# Antibody replacements against a RelE/ParE family toxin

The target is a type II toxin-antitoxin system RelE/ParE family toxin from Gammaproteobacteria.

Target sequence: MSSSNLEFLDQAIDKYQKKNKRLLKFLIGRDLYSQLMSNPVFAEEVINSSFDPENRCYRGIGFKITNNEYELTFVTGD

Starting antibody Fv, numbered sequentially along each chain: VH: QVQLVQSGAEVKKPGSSVKVSCKASGYTLSGYYTHWVRQAPGQGLEWIGYILAFISKIEYNQKFKDKATITADESTNTAYMELSSLRSEDTAVYYCARKYPGLDYWGQGTLVTVSS VL: DIQMTQSPSTLSASVGDRVTITCSASSSVNFVHWYQQKPGKAPKLLIYTASNLYSGVPARFSGSGSGTEFTLTISSLQPDDFATYYCHQSSGPPQTFGQGTKVEVK

Structure prediction before any mutation:
Amino acid sequence: MSSSNLEFLDQAIDKYQKKNKRLLKFLIGRDLYSQLMSNPVFAEEVINSSFDPENRCYRGIGFKITNNEYELTFVTGD
Amino acid sequence: QVQLVQSGAEVKKPGSSVKVSCKASGYTLSGYYTHWVRQAPGQGLEWIGYILAFISKIEYNQKFKDKATITADESTNTAYMELSSLRSEDTAVYYCARKYPGLDYWGQGTLVTVSS
Amino acid sequence: DIQMTQSPSTLSASVGDRVTITCSASSSVNFVHWYQQKPGKAPKLLIYTASNLYSGVPARFSGSGSGTEFTLTISSLQPDDFATYYCHQSSGPPQTFGQGTKVEVK
């Protein structure tokens, strides 16, 4: 369900922001990305963030789409 | 549980400035867009701009670029908007609001009255 | 700037009526939201992204549209629904609101 995937993503972002505050980007699998784009909350932010796919972000955090179907990896700056 | 609480009403003279605060509780303000919207008496809603404090991203309506300064303080979980060079036409209620997905939580509004 | 023009500006209706408010954009927009506002209170989100009902909003509210034409529908008007309604586009800077539609007692 796309809404439960977005809730999971948001909770993870919230947790990293409280803990680290230096969340640099995330890596998102192609199928997970497709499911998230069916959620209008995610889609609006992504589409409005940039016309260039290399510069798209969600909640100010840039991301890259990977070929792993359901990858969700957070890259931090320690 | 999510709540935005704004500073109290202000009466100001023309040419002065005012700084309106917007304190968030129930979430980390800097991780979400905080918008500012105004409403003159008897009028509609007008978008001023937003801040996403986590990355220091601020966007202004060009109409307000020389009027408004939007900031945030992560340590107090508070957003601010300062209005400079106040004129009588700046008399309005000023709202802060979180966007997720539309403007889903609003502050109670801060009336700024500019009169001689 | 993308102008949002609401129609009608004022609407007189009775409890039980089906109410339709339209919002026309001066150029194509992807993201439109609807708000309800009562005197002395902050606006309240009803519909986001044209057609999605916000949590806690009664099911009698619905939204539709794309491109330049958007509608808010109240299927059976209730006493609590007498208020002013605004559309809002968040697609292009600056973000803009419609001028408002006041729904009042007939």
């Amino acid at each position: 369900m796309s809404s439960s995937n977005l809730e999971f993503l948001d909770q993870a972002i919230d947790k990293y922001q409280k803990k680290n505050k230096r969340l640099l980007k995330f890596l998102i699998g192609r199928d997970l990305y497709s499911q998230l784009m069916s959620n209008p909350v995610f889609a609006e932010e992504v589409i409005n963030s940039s016309f260039d796919p290399e510069n798209r972000c969600y909640r100010g955090i840039g991301f890259k789409i990977t070929n792993n179907e359901y990858e969700l990896t957070f890259v931090t700056g320690d | 549980q999510v709540q935005l609480v704004q500073s109290g009403a202000e009466v100001k003279k023309p040419g002065s400035s005012v700084k309106v605060s917007c304190k968030a509780s129930g979430y980390t303000l800097s991780g979400y867009y905080t918008h500012w919207v105004r409403q003159a008496p008897g009028q509609g809603l007008e978008w001023i701009g937003y801040i996403l404090a986590f990355i220091s991203k601020i966007e202004y309506n060009q109409k307000f670029k020389d009027k408004a300064t939007i900031t945030a303080d992560e340590s107090t979980n508070t957003a601010y908007m300062e209005l400079s060079s106040l004129r009588s036409e700046d008399t309005a209620v000023y709202y802060c609001a979180r966007k997720y997905p539309g403007l889903d939580y609003w502050g109670q509004g801060t009336l700024v009255t500019v009169s001689s | 700037d993308i102008q949002m023009t609401q129609s009608p500006s004022t609407l007189s209706a009775s409890v039980g009526d089906r109410v339709t408010i339209t919002c026309s954009a001066s150029s194509s927009v992807n993201f439109v939201h609807w708000y309800q506002q009562k005197p002395g209170k902050a606006p309240k989100l009803l519909i986001y992204t044209a057609s999605n009902l916000y949590s806690g909003v009664p099911a009698r509210f619905s939204g539709s549209g794309s491109g330049t034409e958007f509608t808010l529908t109240i299927s059976s008007l209730q006493p609590d629904d007498f208020a002013t309604y605004y559309c809002h586009q968040s697609s292009g800077p600056p973000q803009t609101f419609g001028q408002g539609t006041k729904v009042e007692v007939k």

Nothing here is measured: every structure and every effect on binding is a prediction.

## 1. Light-chain Asn52

The first mutant has valine in place of light-chain Asn52, a CDR-L2 residue that only grazes target Pro40. Its predicted affinity is on a par with that of the starting design, which remains the current lead.

Valine packs against Pro40, and light-chain Thr49 gains contact with target Glu44. Nonpolar packing suits proline, but apparently adds little here.

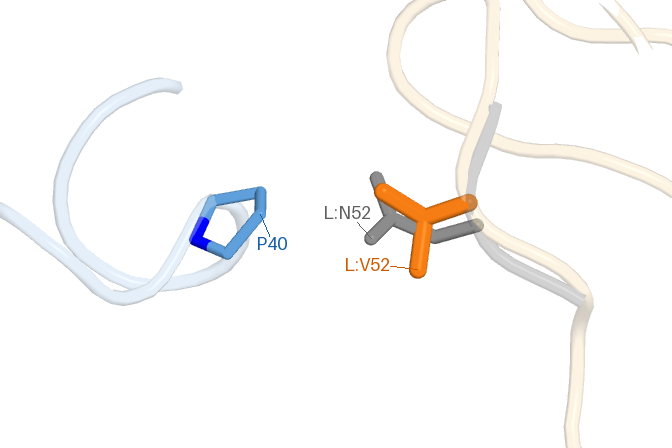
Valine in place of light-chain Asn52 beside target Pro40, with the old side chain gray, the new one orange and target residues blue. These views use one predicted model apiece and draw its polar contacts as dashes; the text goes by what most predictions agree on, which may be fewer bonds.

## 2. Heavy-chain Tyr32 and Tyr100

Asparagine goes in place of heavy-chain Tyr32 (CDR-H1), and glutamine in place of heavy-chain Tyr100 (CDR-H3). Tyr32 hydrogen-bonds to target Asp14 and Arg59 and lies against Arg59; Tyr100 hydrogen-bonds to target Asp10 and packs on Asp10 and Val41. The modelled complex is far less stable.

No reliable binding pose emerges. Amides can hydrogen-bond, but probably lack the reach and surface of these rings.

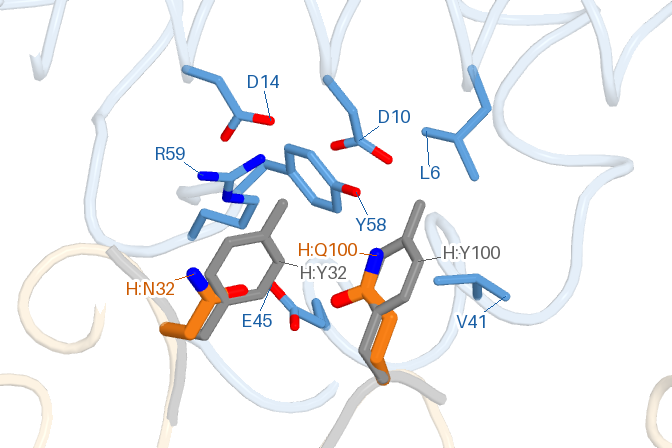
Heavy-chain Asn32 and Gln100, laid onto the earlier design's pose, near target Asp10, Asp14, Val41 and Arg59.

## 3. Light-chain Phe31 and Tyr48

This mutant has isoleucine in place of light-chain Phe31 and alanine in place of light-chain Tyr48. Phe31, in CDR-L1, rests on target Glu44, Ile47 and Asn48, while the framework Tyr48 covers target Pro40. The mutant is predicted to grip much less tightly.

Its placement is uncertain. Lost aromatic packing along the target helix is a plausible cause, at either position or both.

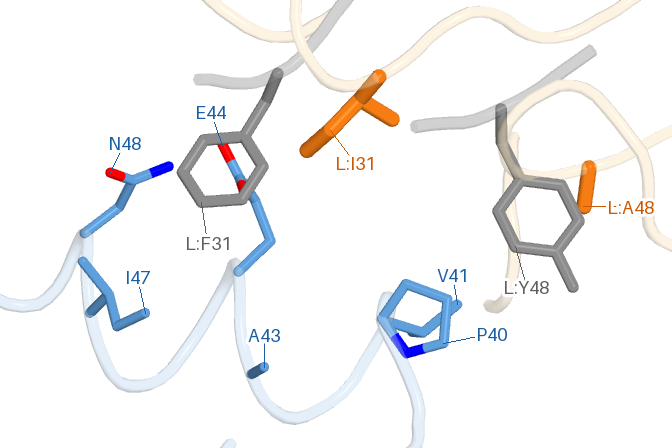
Light-chain Ile31 and Ala48 with target Pro40, Glu44, Ile47 and Asn48.

## 4. Heavy-chain Leu52 and Tyr100

Valine goes in place of heavy-chain Leu52, which contacts target Arg59 from CDR-H2, and phenylalanine in place of heavy-chain Tyr100, the partner of target Asp10. Relative to the current lead, the computed interaction is far weaker.

No dependable pose is found. Valine is shorter and phenylalanine lacks the hydroxyl, but their effects cannot be separated.

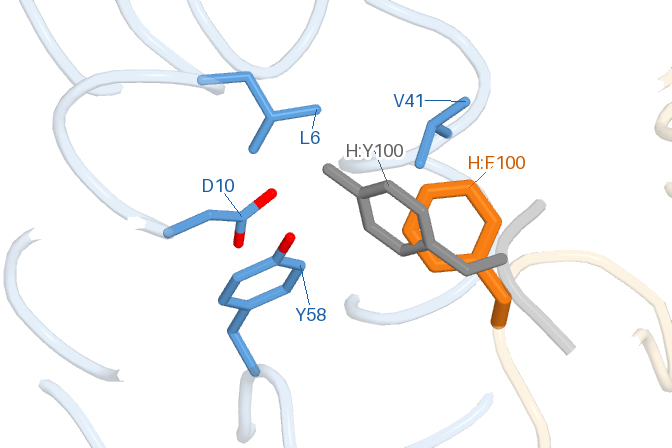
Phenylalanine in place of heavy-chain Tyr100, with target Leu6, Asp10, Val41 and Tyr58.

## 5. Heavy-chain Gly31

Serine goes in place of heavy-chain Gly31, whose backbone hydrogen-bonds to target Arg59 from CDR-H1. The mutant is expected to engage the target much less strongly than the current lead.

This replacement alone leaves the pose unresolved. The loop may need a backbone shape that favors glycine, or may have no room for a side chain.

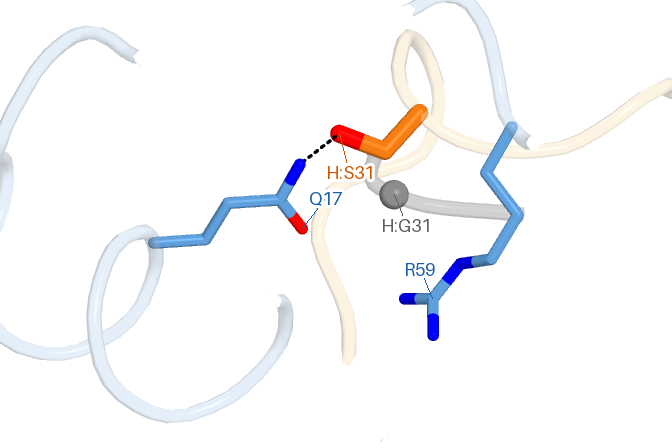
Serine in place of heavy-chain Gly31, near target Gln17 and Arg59.

## 6. Heavy-chain Phe54 and light-chain Asn52

Methionine goes in place of heavy-chain Phe54, which leans on target Gln17 from CDR-H2, and leucine in place of light-chain Asn52, beside target Pro40. The binder is predicted to attach far less firmly.

It has no trustworthy pose. Since light-chain position 52 tolerates valine, losing the flat ring is the likelier cause, though the larger leucine may contribute.

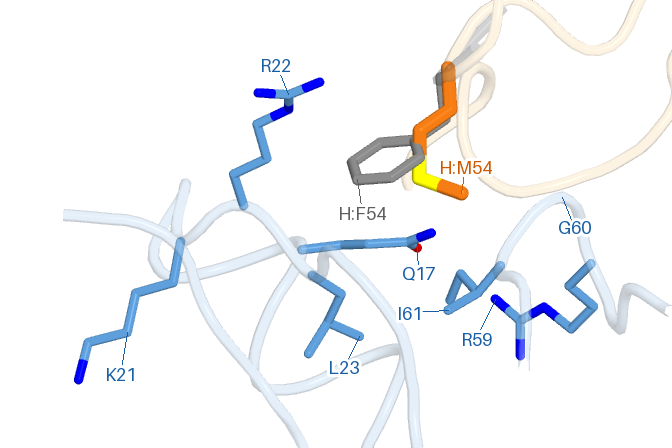
Methionine in place of heavy-chain Phe54, with target Gln17, Leu23, Arg59 and Gly60.

## 7. Heavy-chain Tyr100 and light-chain Ser90

Phenylalanine goes in place of heavy-chain Tyr100, over target Asp10 and Val41, and asparagine in place of light-chain Ser90. That CDR-L3 serine hydrogen-bonds to target Glu44 and, through a backbone bond, to Asn48. The mutant shows a predicted gain in affinity and becomes the current lead.

Phe100 keeps Val41 but loses Asp10. Asn90 retains serine's bonds and adds a side-chain bond to Asn48, as suits an amide that both donates and accepts. Light-chain Asn30 also bonds to Asn48, heavy-chain Lys99 forms a salt bridge with target Glu45, and heavy-chain Pro101 meets Glu44. Packing by heavy-chain Tyr33 and Leu52 and light-chain Thr49 recedes. The richer polar network may explain the gain, although neither replacement is isolated.

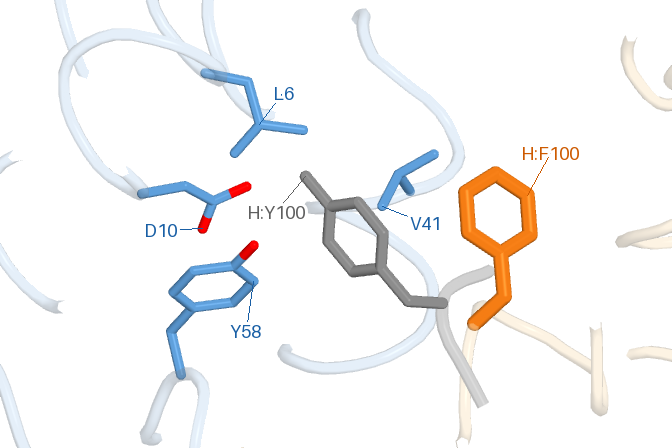
Phenylalanine in place of heavy-chain Tyr100, beside target Asp10 and Val41.

## 8. Light-chain Phe31

Asparagine goes in place of light-chain Phe31, which spans target Glu44, Ile47 and Asn48. The complex is computed to be much less stable.

No clear pose survives this single replacement. A small polar amide presumably cannot cover the helix as the ring does.

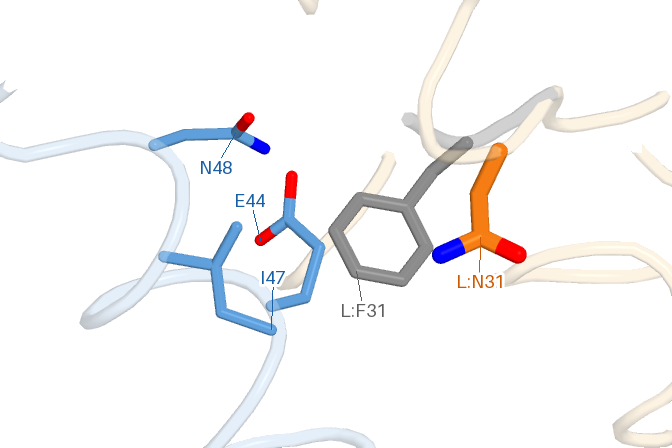
Asparagine in place of light-chain Phe31, with target Glu44, Ile47 and Asn48.

## 9. Heavy-chain Gly31 and Tyr32

This mutant has serine in place of heavy-chain Gly31 and aspartate in place of heavy-chain Tyr32. Both original residues bond to target Arg59, and Tyr32 also to Asp14. The predicted grip is far looser.

The pose is undetermined. Aspartate might be repelled by Asp14, but serine alone is already disruptive in the starting design.

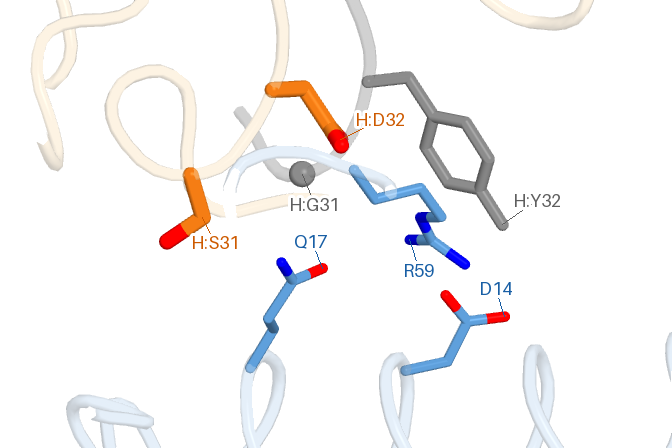
Heavy-chain Ser31 and Asp32 with target Asp14, Gln17 and Arg59.

## 10. Heavy-chain Phe54 and light-chain Phe31

Arginine goes in place of heavy-chain Phe54, against target Gln17, and tyrosine in place of light-chain Phe31, against target Glu44, Ile47 and Asn48. Together they make the modelled interaction much weaker.

No convincing pose results. Arginine may be unwelcome near target Lys21 and Arg59, or tyrosine's hydroxyl may crowd the helix.

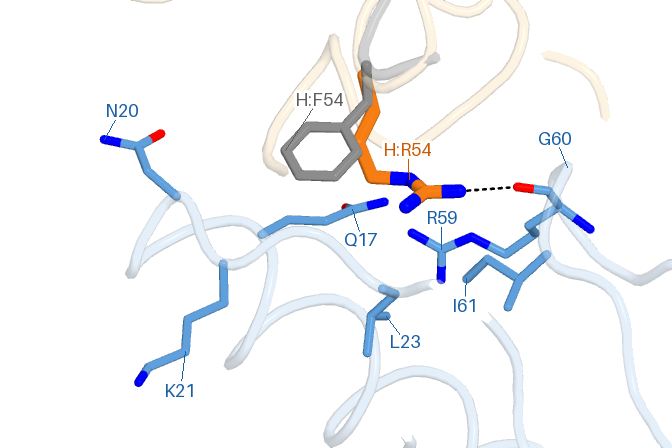
Arginine in place of heavy-chain Phe54, with target Gln17, Lys21, Leu23 and Arg59.

## 11. Heavy-chain Phe54 and light-chain Asn90

Proline goes in place of heavy-chain Phe54, on target Gln17, and valine in place of light-chain Asn90, which bonds to target Glu44 and Asn48. The mutant is predicted to engage far less strongly than the current lead.

It cannot be placed reliably. Valine's side chain makes no hydrogen bonds, and proline removes the aromatic ring while constraining the loop; either could matter.

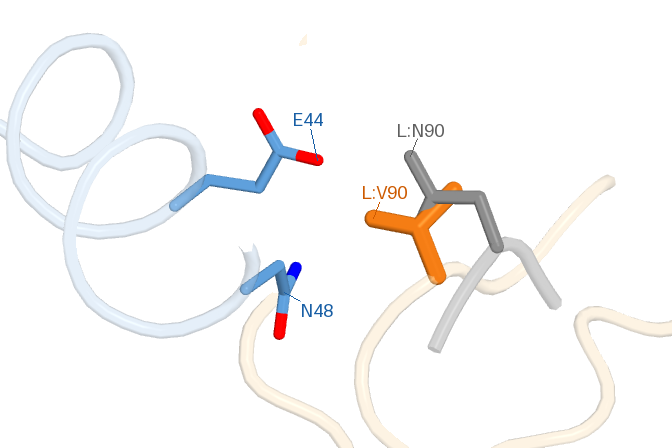
Valine in place of light-chain Asn90, facing target Glu44 and Asn48.

## 12. Heavy-chain Tyr32 and Pro101

Lysine goes in place of heavy-chain Tyr32, between target Asp14 and Arg59, and histidine in place of heavy-chain Pro101, which contacts target Val41 and Glu44 from CDR-H3. The expected attachment is much less firm.

No pose is credible. Lysine could pair with Asp14 but might repel Arg59, and histidine may be too bulky.

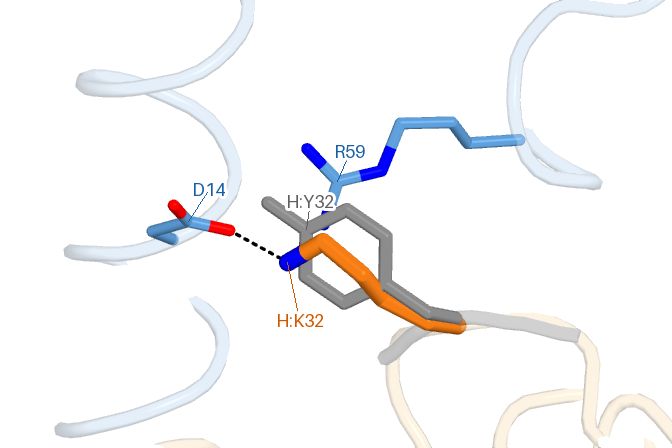
Lysine in place of heavy-chain Tyr32, with target Asp14 and Arg59.

## 13. Light-chain Ser91

Threonine goes in place of light-chain Ser91, a CDR-L3 residue that just brushes target Asn48. Predicted affinity is about equal to that of the current lead, which is retained.

Threonine is just as peripheral, so its extra methyl group seems to have little to act on.

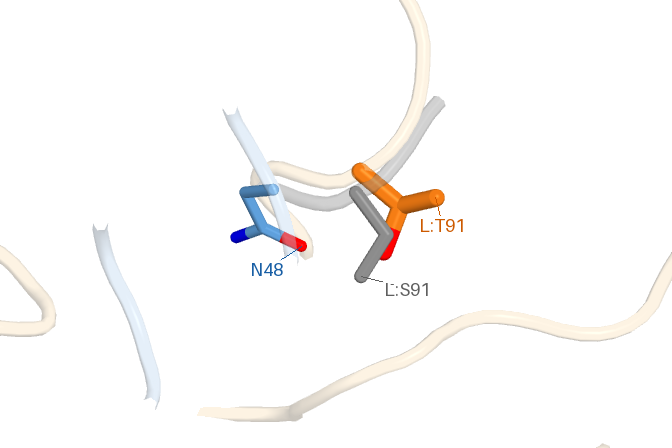
Threonine in place of light-chain Ser91, near target Asn48.

## 14. Heavy-chain Pro101

Tyrosine goes in place of heavy-chain Pro101, which sits against target Val41 and Glu44. The modelled complex is less stable.

Tyrosine keeps Val41 but loses Glu44, and light-chain Tyr48 shifts from target Pro40 to Val41. Heavy-chain Phe100 gains packing on target Asp10, and light-chain His33 bonds to Glu44, yet these do not compensate. The large ring probably displaces its neighbors.

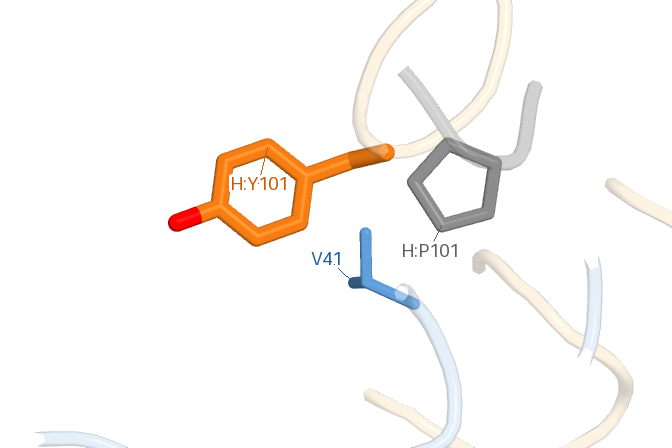
Tyrosine in place of heavy-chain Pro101 beside target Val41, with the old binder laid onto the new pose.

## 15. Heavy-chain Phe100 and Pro101

Tyrosine returns in place of heavy-chain Phe100, and alanine goes in place of heavy-chain Pro101. Both outgoing residues touch target Val41, and Pro101 also Glu44. This form is predicted to grip more tightly and becomes the current lead.

Tyr100 recovers its hydrogen bond and packing with target Asp10, while Ala101 only skims Val41. Heavy-chain Tyr33 bonds to target Glu45 as heavy-chain Lys99 loses its bridge there, and light-chain His33 bonds to Glu44. A hydroxyl suits aspartate, and alanine may let the loop settle, but the credit cannot be divided.

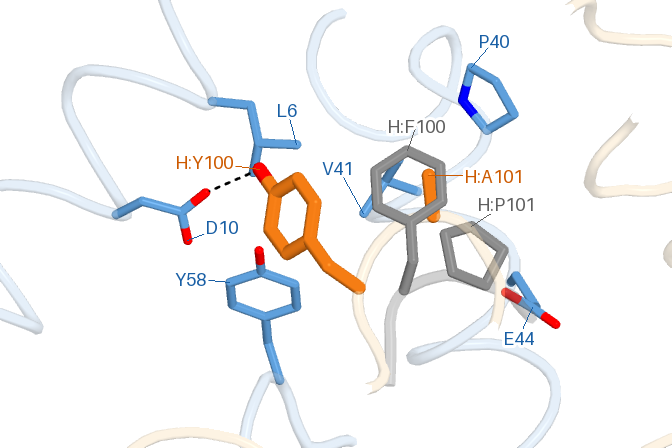
Heavy-chain Tyr100 and Ala101 with target Asp10, Pro40, Val41 and Glu44.

## 16. Heavy-chain Tyr33

Glutamine goes in place of heavy-chain Tyr33, a CDR-H1 residue that hydrogen-bonds to and packs against target Glu45. The predicted interaction is stronger, and this mutant becomes the current lead.

Glutamine hardly reaches Glu45, but heavy-chain Lys99 regains its salt bridge there. Heavy-chain Ala101 settles on target Val41, while light-chain His33 loses its bond to Glu44. Removing the ring may free Glu45 for a charged partner.

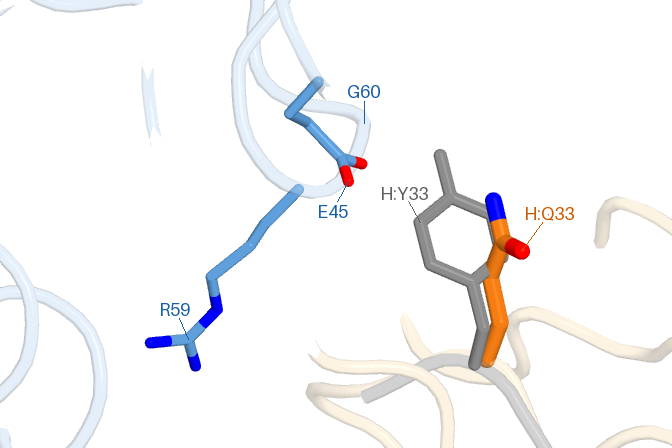
Glutamine in place of heavy-chain Tyr33, with target Glu45, Arg59 and Gly60.

## 17. Light-chain Phe31

Proline goes in place of light-chain Phe31, which covers target Glu44, Ile47 and Asn48. The mutant is predicted to engage less strongly than the current lead.

Proline makes no lasting target contact, and light-chain Asn30 loses Ile47, although heavy-chain Phe54 picks up target Ile61. Lost ring packing again seems responsible. The contacts do not explain why proline costs less than asparagine does in mutant 8.

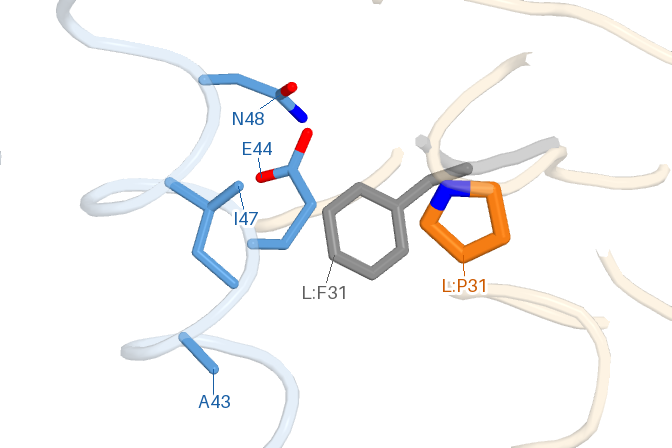
Proline in place of light-chain Phe31, with target Glu44, Ile47 and Asn48.

## The resulting design

Mutant 16 is the best overall, with much stronger predicted binding than the start and a confidently modelled interface. It differs by heavy-chain Gln33 and Ala101 and light-chain Asn90.

Its sequence: VH: QVQLVQSGAEVKKPGSSVKVSCKASGYTLSGYQTHWVRQAPGQGLEWIGYILAFISKIEYNQKFKDKATITADESTNTAYMELSSLRSEDTAVYYCARKYAGLDYWGQGTLVTVSS VL: DIQMTQSPSTLSASVGDRVTITCSASSSVNFVHWYQQKPGKAPKLLIYTASNLYSGVPARFSGSGSGTEFTLTISSLQPDDFATYYCHQNSGPPQTFGQGTKVEVK

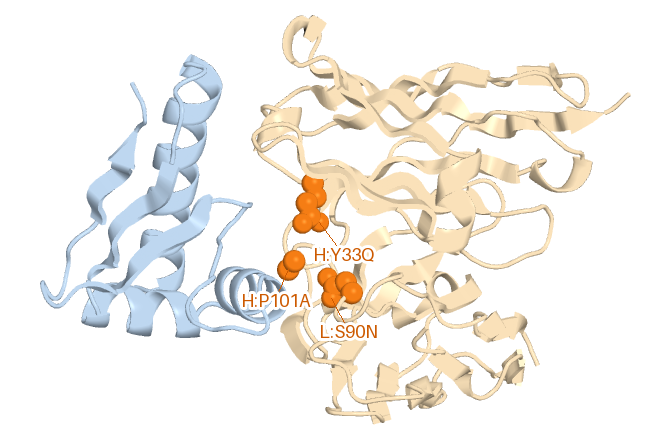
The whole final complex, with the target pale blue, the binder pale orange and side chains that differ from the start as orange spheres.

## What this target wants

Along the target helix from Pro40 to Asn48, the predictions favor aromatic packing alongside polar partners. Light-chain Phe31 covers Glu44, Ile47 and Asn48, and light-chain Tyr48 covers Pro40 and Val41. Light-chain Asn90 and Asn30 supply amide hydrogen bonds, while heavy-chain Lys99 pairs with Glu44 and Glu45, apparently helped by glutamine rather than tyrosine at heavy-chain position 33.

Elsewhere, the favored heavy chain offers Tyr100 to target Asp10 and Val41, Tyr32 to Asp14 and Arg59, Gly31's backbone to Arg59, Phe54 to Gln17 and Leu23, and Ile55 to Gly60. The evidence for the heavy-chain rings at 32, 54 and 100, and for light-chain Tyr48 and Asn90, comes only from paired replacements.

The predictions argue most directly against serine at heavy-chain position 31, bulk at heavy-chain position 101, and giving up the ring of light-chain Phe31. Modest changes at the rim, at light-chain positions 52 and 91, make little predicted difference.